Redesigning a minibinder against TnpB

The starting design was a helical minibinder of 81 residues that sat against its target mainly through its first and fourth helices. The target was TnpB, an IS200/IS605 family transposase accessory protein from the PVC group.

Target sequence: MTKRELGAIGVDLNPSHIAWAEINRHGNLIAKDTIHTPLQDRRSDQVKATLGEAVKKLVTHAKEVQKPIVVEELDFTKKKATLKEKGIAYRRMLSSFTYSLFFSLLLSKAFRHGVEIITKNPAFSSIIGKFKFMAMFGLSIHLAASLVLARRGLGLSERLPANYALLLAEHKGRHVWSFWKRLKKAVSNRELRVGSTPRRPDPGFG

Starting binder: MKITDIDLYDKLYDKDSAKLVKAMKKEGVKKLSFDEQYEKLLEIIKNNPEEYPLFMEYYEKEKKFRREQFENVLIIVLVAL

Folding the sequences together gives this model.
């Protein structure tokens, strides 16, 4: 049986790959990988086989390290907020069928191997990953989001700036995610502005 | 410098950000646009590198590779104003 006190493995399912990040008991990143899952233009049996192999890799590793796997909540009213956060193109590329199939395969394999599956609300996981862990660890946004999810699986949350935390405590009923929502809005407004902070081309840009 | 302990990073970040917020408020930057605030924030860090060791480390790192990661670190400070 896996043990939460050893750490966790966060998983982020994407249209062409599965990102996972492994943490120790302190919530610090110790391993990561990306499993390629080319699903475009595949028959349903080929999709199932591809996801099955990815699930096998995940569960085998989780069993080896005796850590639970943390995934996003698949169902419920919160699913709309998660899909909206990730954008229209993402929603078009990753069907509810693919989510359900992955989760079904994962639950079945994990159960047979004594691997606990933890589900967590993924709200703001990409924003938190982008603005904190991408810089800290040099991760892709998908790996950074899986790290956020792994930490949530152990009941860890990401610290707010100290002065915002004091302001939040003075206004009862406000969710800690109000900061991440403000951050998302501020970045969107900046990115929509005409040429005010253009990104310079990378000299090795090909 | 390689920081792999997230709790240590958070402590260092809080120190630099608290001093930077205080310095930004002294400048009276609330009327500036978000981009103007960002440029003022950079100016304060660059003119006082010994006061902001974590942010200076990230500034020097991003100066050689890519600006985007450093911008993401600093935008959090502006939103917390």
């Amino acid at each position: 049986m896996t043990k939460r006190e050893l750490g966790a493995i966060g998983v982020d399912l994407n249209p062409s790959h599965i990102a996972w990040a492994e943490i120790n008991r302190h919530g610090n990143l110790i391993a990561k990988d990306t499993i390629h899952t080319p699903l475009q233009d595949r028959r349903s049996d080929q999709v199932k086989a591809t996801l099955g192999e990815a699930v096998k890799k995940l569960v085998t590793h989780a069993k080896e390290v005796q850590k639970p796997i943390v995934v996003e909540e698949l169902d419920f009213t919160k699913k709309k907020a998660t899909l909206k956060e990730k954008g229209i193109a993402y929603r078009r590329m990753l069907s509810s069928f693919t989510y359900s199939l992955f989760f079904s395969l994962l639950l079945s394999k994990a159960f047979r191997h004594g691997v606990e599956i933890i589900t967590k609300n993924p709200a703001f996981s990409s924003i938190i990953g982008k603005f904190k862990f991408m810089a800290m660890f040099g991760l892709s946004i998908h790996l950074a989001a899986s790290l956020v999810l792994a930490r949530r699986g152990l009941g860890l949350s990401e610290r707010l700036p100290a002065n915002y935390a004091l302001l939040l405590a003075e206004h009862k009923g406000r969710h800690v995610w109000s900061f991440w929502k403000r951050l998302k809005k501020a970045v969107s407004n900046r990115e929509l502005r005409v040429g005010s902070t253009p990104r310079r081309p990378d000299p090795g840009f090909g | 410098m390689k920081i792999t302990d997230i709790d240590l990073y958070d402590k260092l970040y809080d120190k630099d950000s608290a001093k930077l917020v205080k310095a930004m408020k002294k400048e009276g930057v609330k009327k500036l646009s978000f981009d103007e605030q960002y440029e003022k924030l950079l100016e304060i860090i660059k003119n006082n590198p010994e006061e902001y060791p974590l942010f200076m480390e990230y500034y020097e790192k991003e100066k050689k590779f890519r600006r985007e990661q450093f911008e993401n670190v600093l935008i959090i400070v502006l939103v917390a104003l």

In binder helix 1, I6 nestled among target F133, M136, F137 and R151, while D10 paired with target K132. Helix 4 laid I75, I76 and V79 across the hydrophobic patch around target F131, F179 and L183. All structures and outcomes here were computed, with nothing measured in an assay. Each candidate was built on the best design so far, called the template.

The first candidate was T4V+Q69Y. Loop residue T4 grazed target N28 and F137, and Q69 in helix 4 lay against target M134 and A135. The pair boosted predicted affinity and became the template. V4 settled on target F137, Y69 kept target A135, and the pose shifted. Valine plausibly suited the aromatic neighbour better than threonine, but neither change was tested alone.

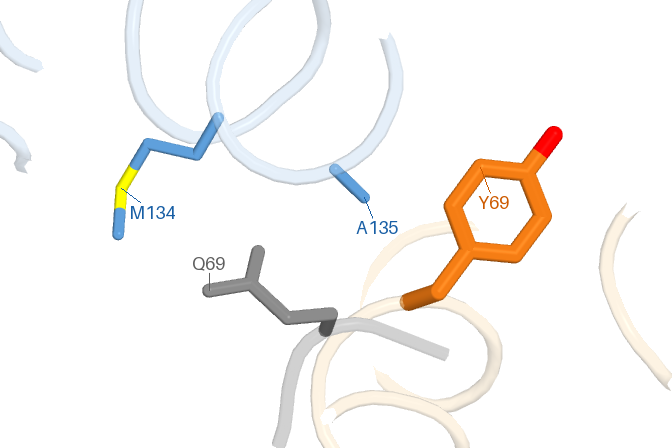
Q69Y beside target M134 and A135, with the old side chain gray, the new one orange and target residues blue. The close-ups each come from a single predicted structure, whose polar contacts are dashed; the text goes by what most predictions agree on, which may be fewer bonds.

V4I+I6V altered two residues touching target F137, one being the I6 that also met target F133 and R151. The thing to know is that it left the modelled interaction about the same, so the template stayed. I4 made only glancing contact, while V6 kept its predecessor's partners and added target M136. Modest size differences seemed tolerable here.

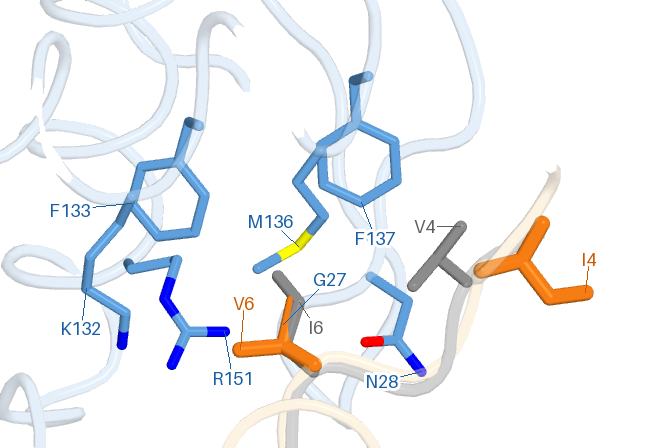
V4I+I6V near target N28, F133, M136, F137 and R151.

In S17I+I75L, helix 1's S17 had no regular partner, and I75 rested on target F131. With these changes, the binder was predicted to hold the target more firmly, and both were kept. I17 brushed target P161, and L75 reached target A186 as well as F131. Extra hydrophobic coverage at either site may have helped.

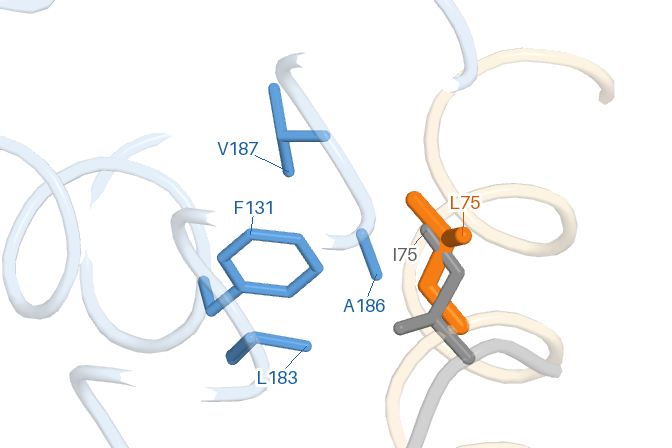
I75L among target F131, L183, A186 and V187.

I3Y replaced a loop residue that leaned on target I30. It raised predicted affinity and joined the template. Y3 still touched target I30 and added hydrogen bonds to target N24 and N28. Tyrosine probably fitted this mixed surface because it offers both a nonpolar ring and a hydroxyl.

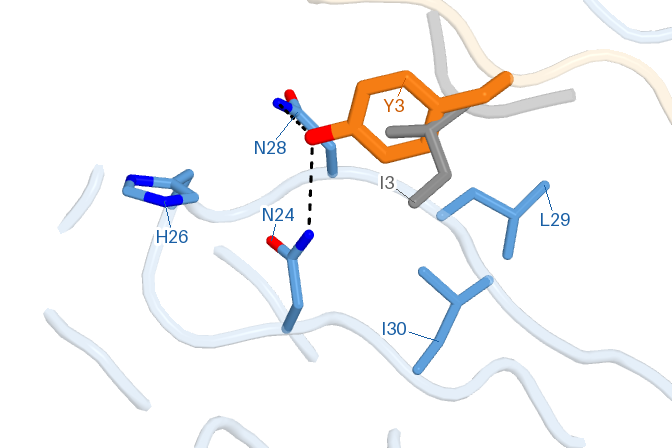
I3Y beside target N24, N28 and I30.

Next came F34I+E62M+E68T+Y69L. F34 in helix 2 lay on target R190, E62 in a loop and E68 in helix 4 skimmed the target's R199 to P203 stretch, and Y69 covered target A135. The set greatly weakened the computed interaction and was dropped. I34 kept target R190 and M62 reached target A135, but T68 had no stable partner and L69 hardly met A135. Losing the aromatic rings may have mattered, though four changes could not be untangled.

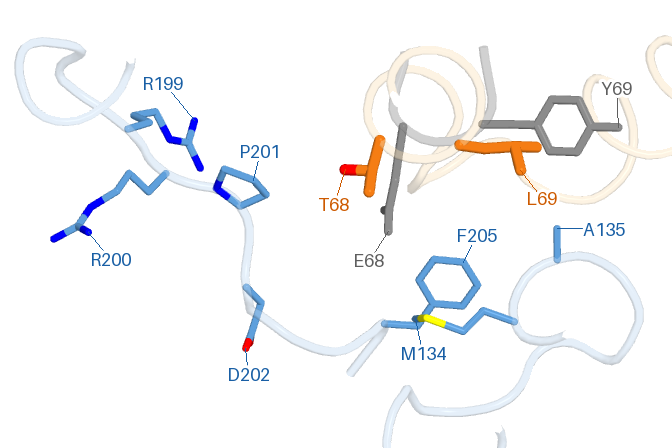
E68T+Y69L with target M134, A135 and R199 to D202.

I6V+E62Y+E71Y+A80T revisited I6, in its hydrophobic pocket, and E62, near target P203. In helix 4, E71 formed salt bridges with target R190 and R199, and A80 touched target P161. This binder held the target less firmly in the model and was set aside. V6 kept the pocket, Y62 found no partner, Y71 lay on target R190 and T80 met target N163. Binder M1 also left the target strand. The lost salt bridges were one plausible cause.

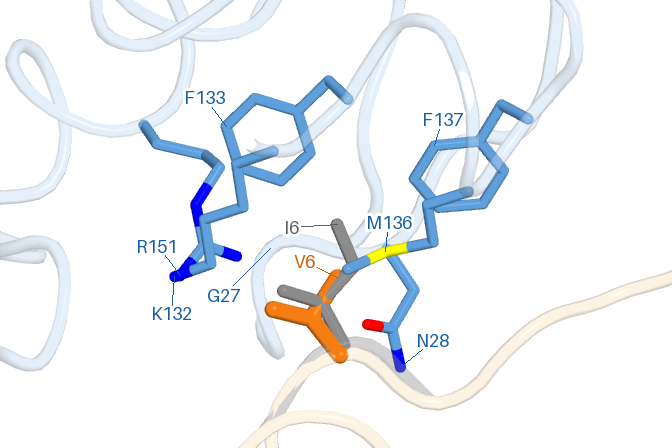
I6V among target N28, F133, M136, F137 and R151.

D5S changed a loop residue that only grazed target N28. It severely compromised predicted affinity, so D5 stayed. Serine grazed the same residue, and although binder M1 lost target I30, the contacts did not explain so large a drop.

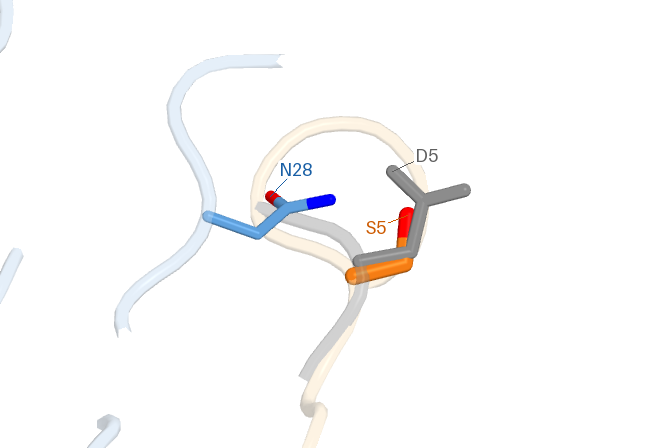
D5S beside target N28.

Y69K replaced the ring resting on target A135. It sharply weakened the modelled interaction and was discarded. K69 found no lasting contact, and the pose shifted. A flexible, charged chain was probably a poor cover for this small nonpolar spot.

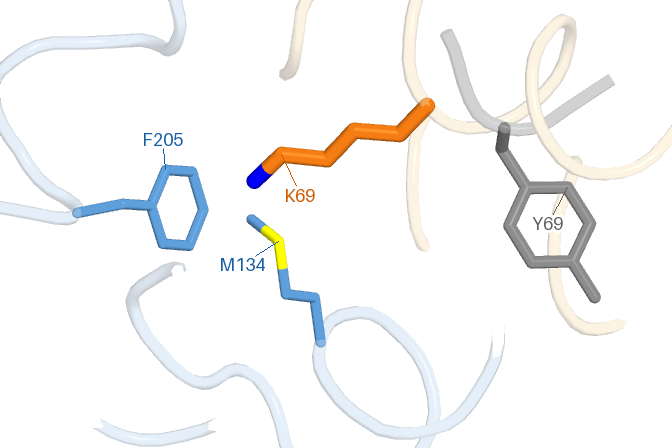
Y69K near target M134 and F205, with the old binder laid onto the new pose.

F65Y+A80L involved opposite ends of helix 4, where F65 had no consistent contact and A80 touched target P161. The binder was predicted to hold on about as firmly, leaving the template unchanged. Y65 stayed free, while L80 added target N163 and Y164. More contact brought no clear benefit.

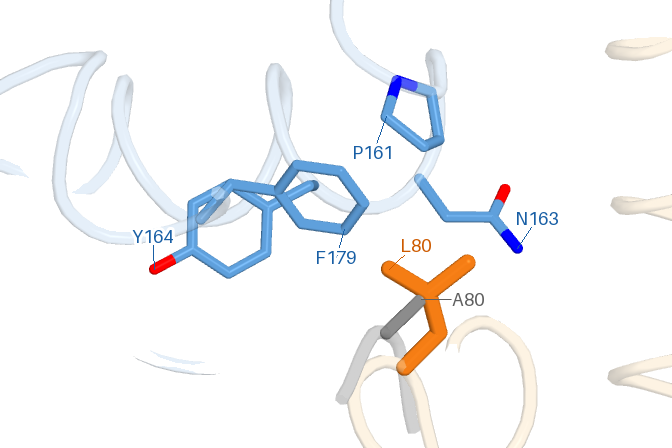
A80L with target P161, N163, Y164 and F179.

D10L replaced the aspartate that paired with target K132 but also sat near the like-charged target E158. The change cut predicted affinity heavily and was not kept. L10 lay against target K132 and F133, and binder D14 took up a salt bridge to K132. Apparently neither made up for the original charge pair.

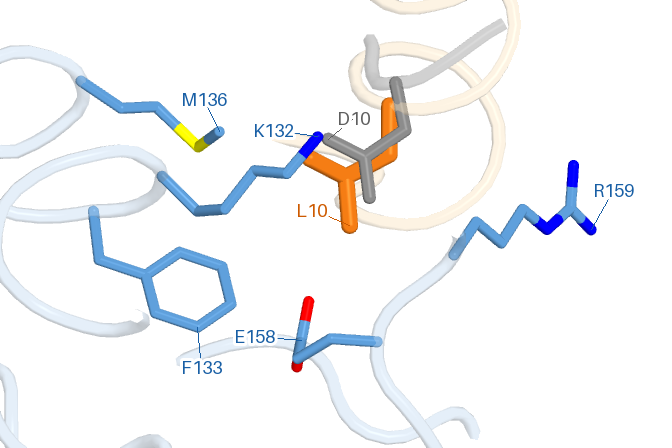
D10L near target K132, F133 and E158.

F65Y+F70L+L75I+A80L lay wholly in helix 4. Neither phenylalanine engaged the target, L75 touched target F131 and A186, and A80 met target P161. The combination strengthened the predicted interaction and became the template. Y65 and L70 remained outside the interface, I75 kept target F131, L80 added target Y164, and binder Y58 met target A135. Since F65Y+A80L had been neutral, F70L, L75I or their interplay with that pair probably mattered. Leucine at 75 was evidently dispensable.

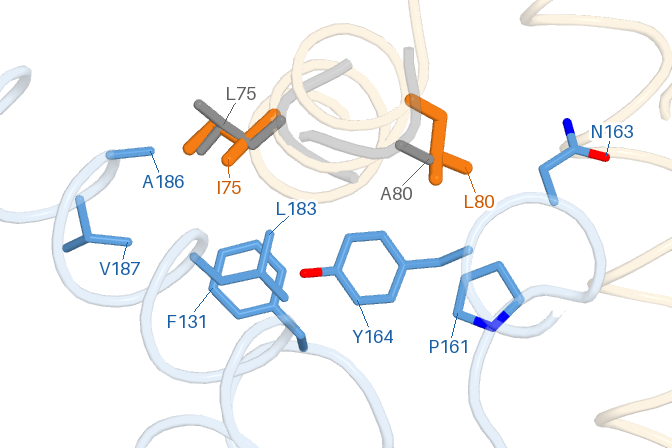
L75I+A80L with target F131, P161, Y164 and A186.

I6M+L80E changed the residue tucked against target F133, M136 and F137 and the one covering target P161 and Y164. With it, the modelled binder held on far less firmly, and the template stood. M6 retained the pocket contacts, E80 lost target Y164, and binder Y3 lost target N24 and I30. A charge on a nonpolar patch, or a longer side chain disturbing the nearby loop, could have been responsible.

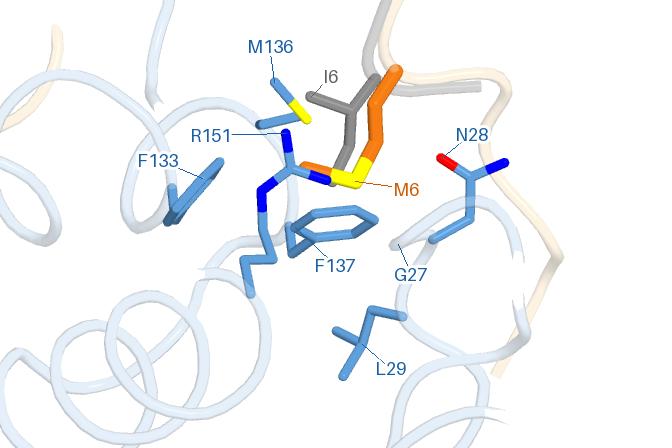
I6M among target N28, F133, M136, F137 and R151.

In F34S+N72T, F34 had rested on target R190, while N72 in helix 4 hydrogen-bonded to the target K130 backbone and touched target F131. The pair badly compromised predicted affinity and was dropped. The binder could not be placed reliably, so no new contacts could be read. Both shorter side chains may have failed to reach their partners.

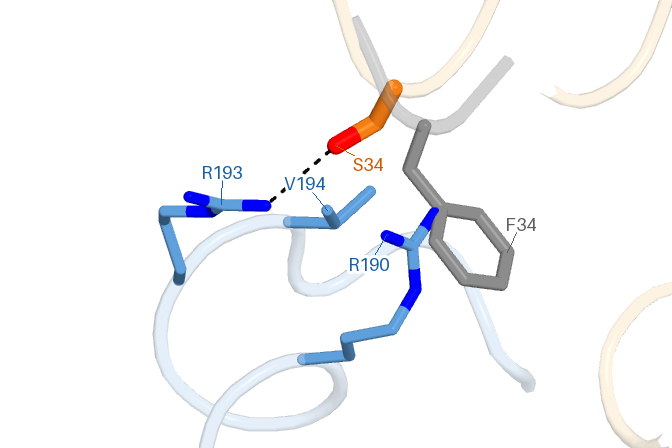
F34S near target R190, R193 and V194.

D5L+D10V replaced two aspartates, one brushing target N28 and the other bridging to target K132. It greatly weakened the computed interaction and was rejected. The binder adopted a different pose, with L5 unengaged and V10 just reaching target Y164. Together with the single changes, this suggested that both aspartates mattered.

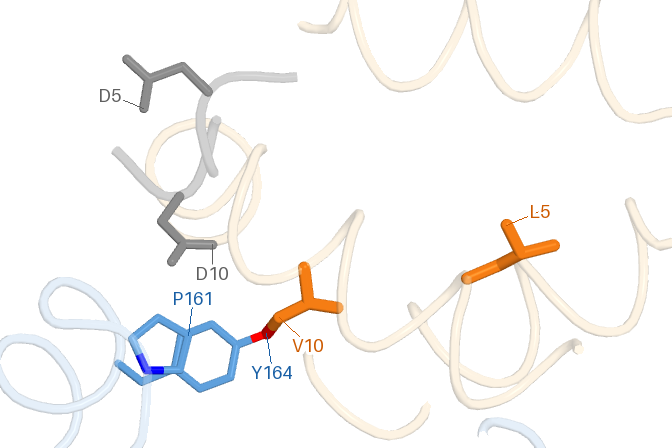
D5L+D10V with target P161 and Y164, the old binder laid onto the new pose.

Y58F removed the hydroxyl from a helix 3 ring lying on target A135. The binder was expected to hold the target about as firmly, and the template kept Y58. F58 made the same contact, suggesting that the ring sufficed, although binder Y3 and I6 each lost a hydrogen bond.

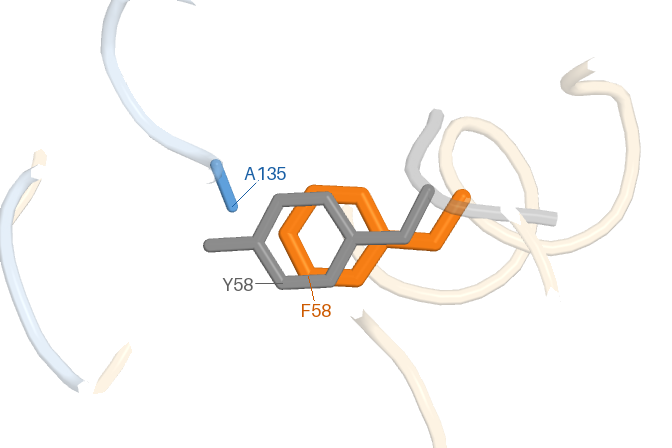
Y58F beside target A135.

The best design overall carried I3Y+T4V+S17I+F65Y+Q69Y+F70L+A80L. Its predicted binding was far better than that of the starting design, and its interface was modelled with confidence.

Final binder: MKYVDIDLYDKLYDKDIAKLVKAMKKEGVKKLSFDEQYEKLLEIIKNNPEEYPLFMEYYEKEKKYRREYLENVLIIVLVLL

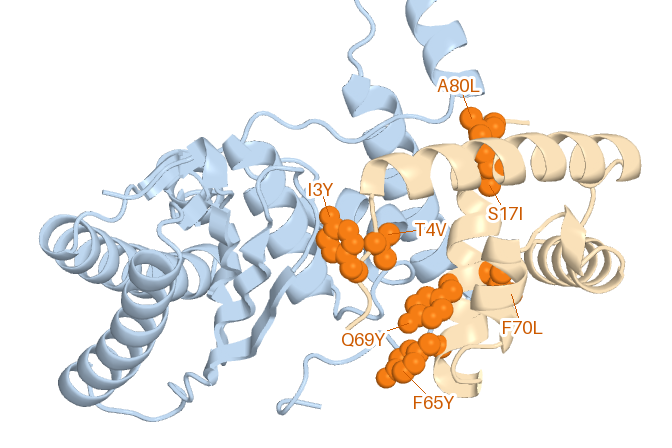
The final complex, with the target pale blue, the binder pale orange and side chains that differ from the start as orange spheres.

The predictions favored tyrosine at binder position 3 for target N24, N28 and I30, and branched hydrophobic residues at 4 and 6 around target F137. Along helix 4, they favored tyrosine at 69 over target A135, and aliphatic side chains at 75, 76, 79 and 80 across target F131, F179, L183 and P161.

They also favored keeping binder D5, whose role remained unexplained, and D10 opposite target K132. The case for keeping binder F34 and E71 by target R190, and N72 by target K130, rested on combined changes. The clearest things to avoid were losing either aspartate and placing lysine at 69, while methionine at 6 and polar residues at 80 were suspect but never tested alone.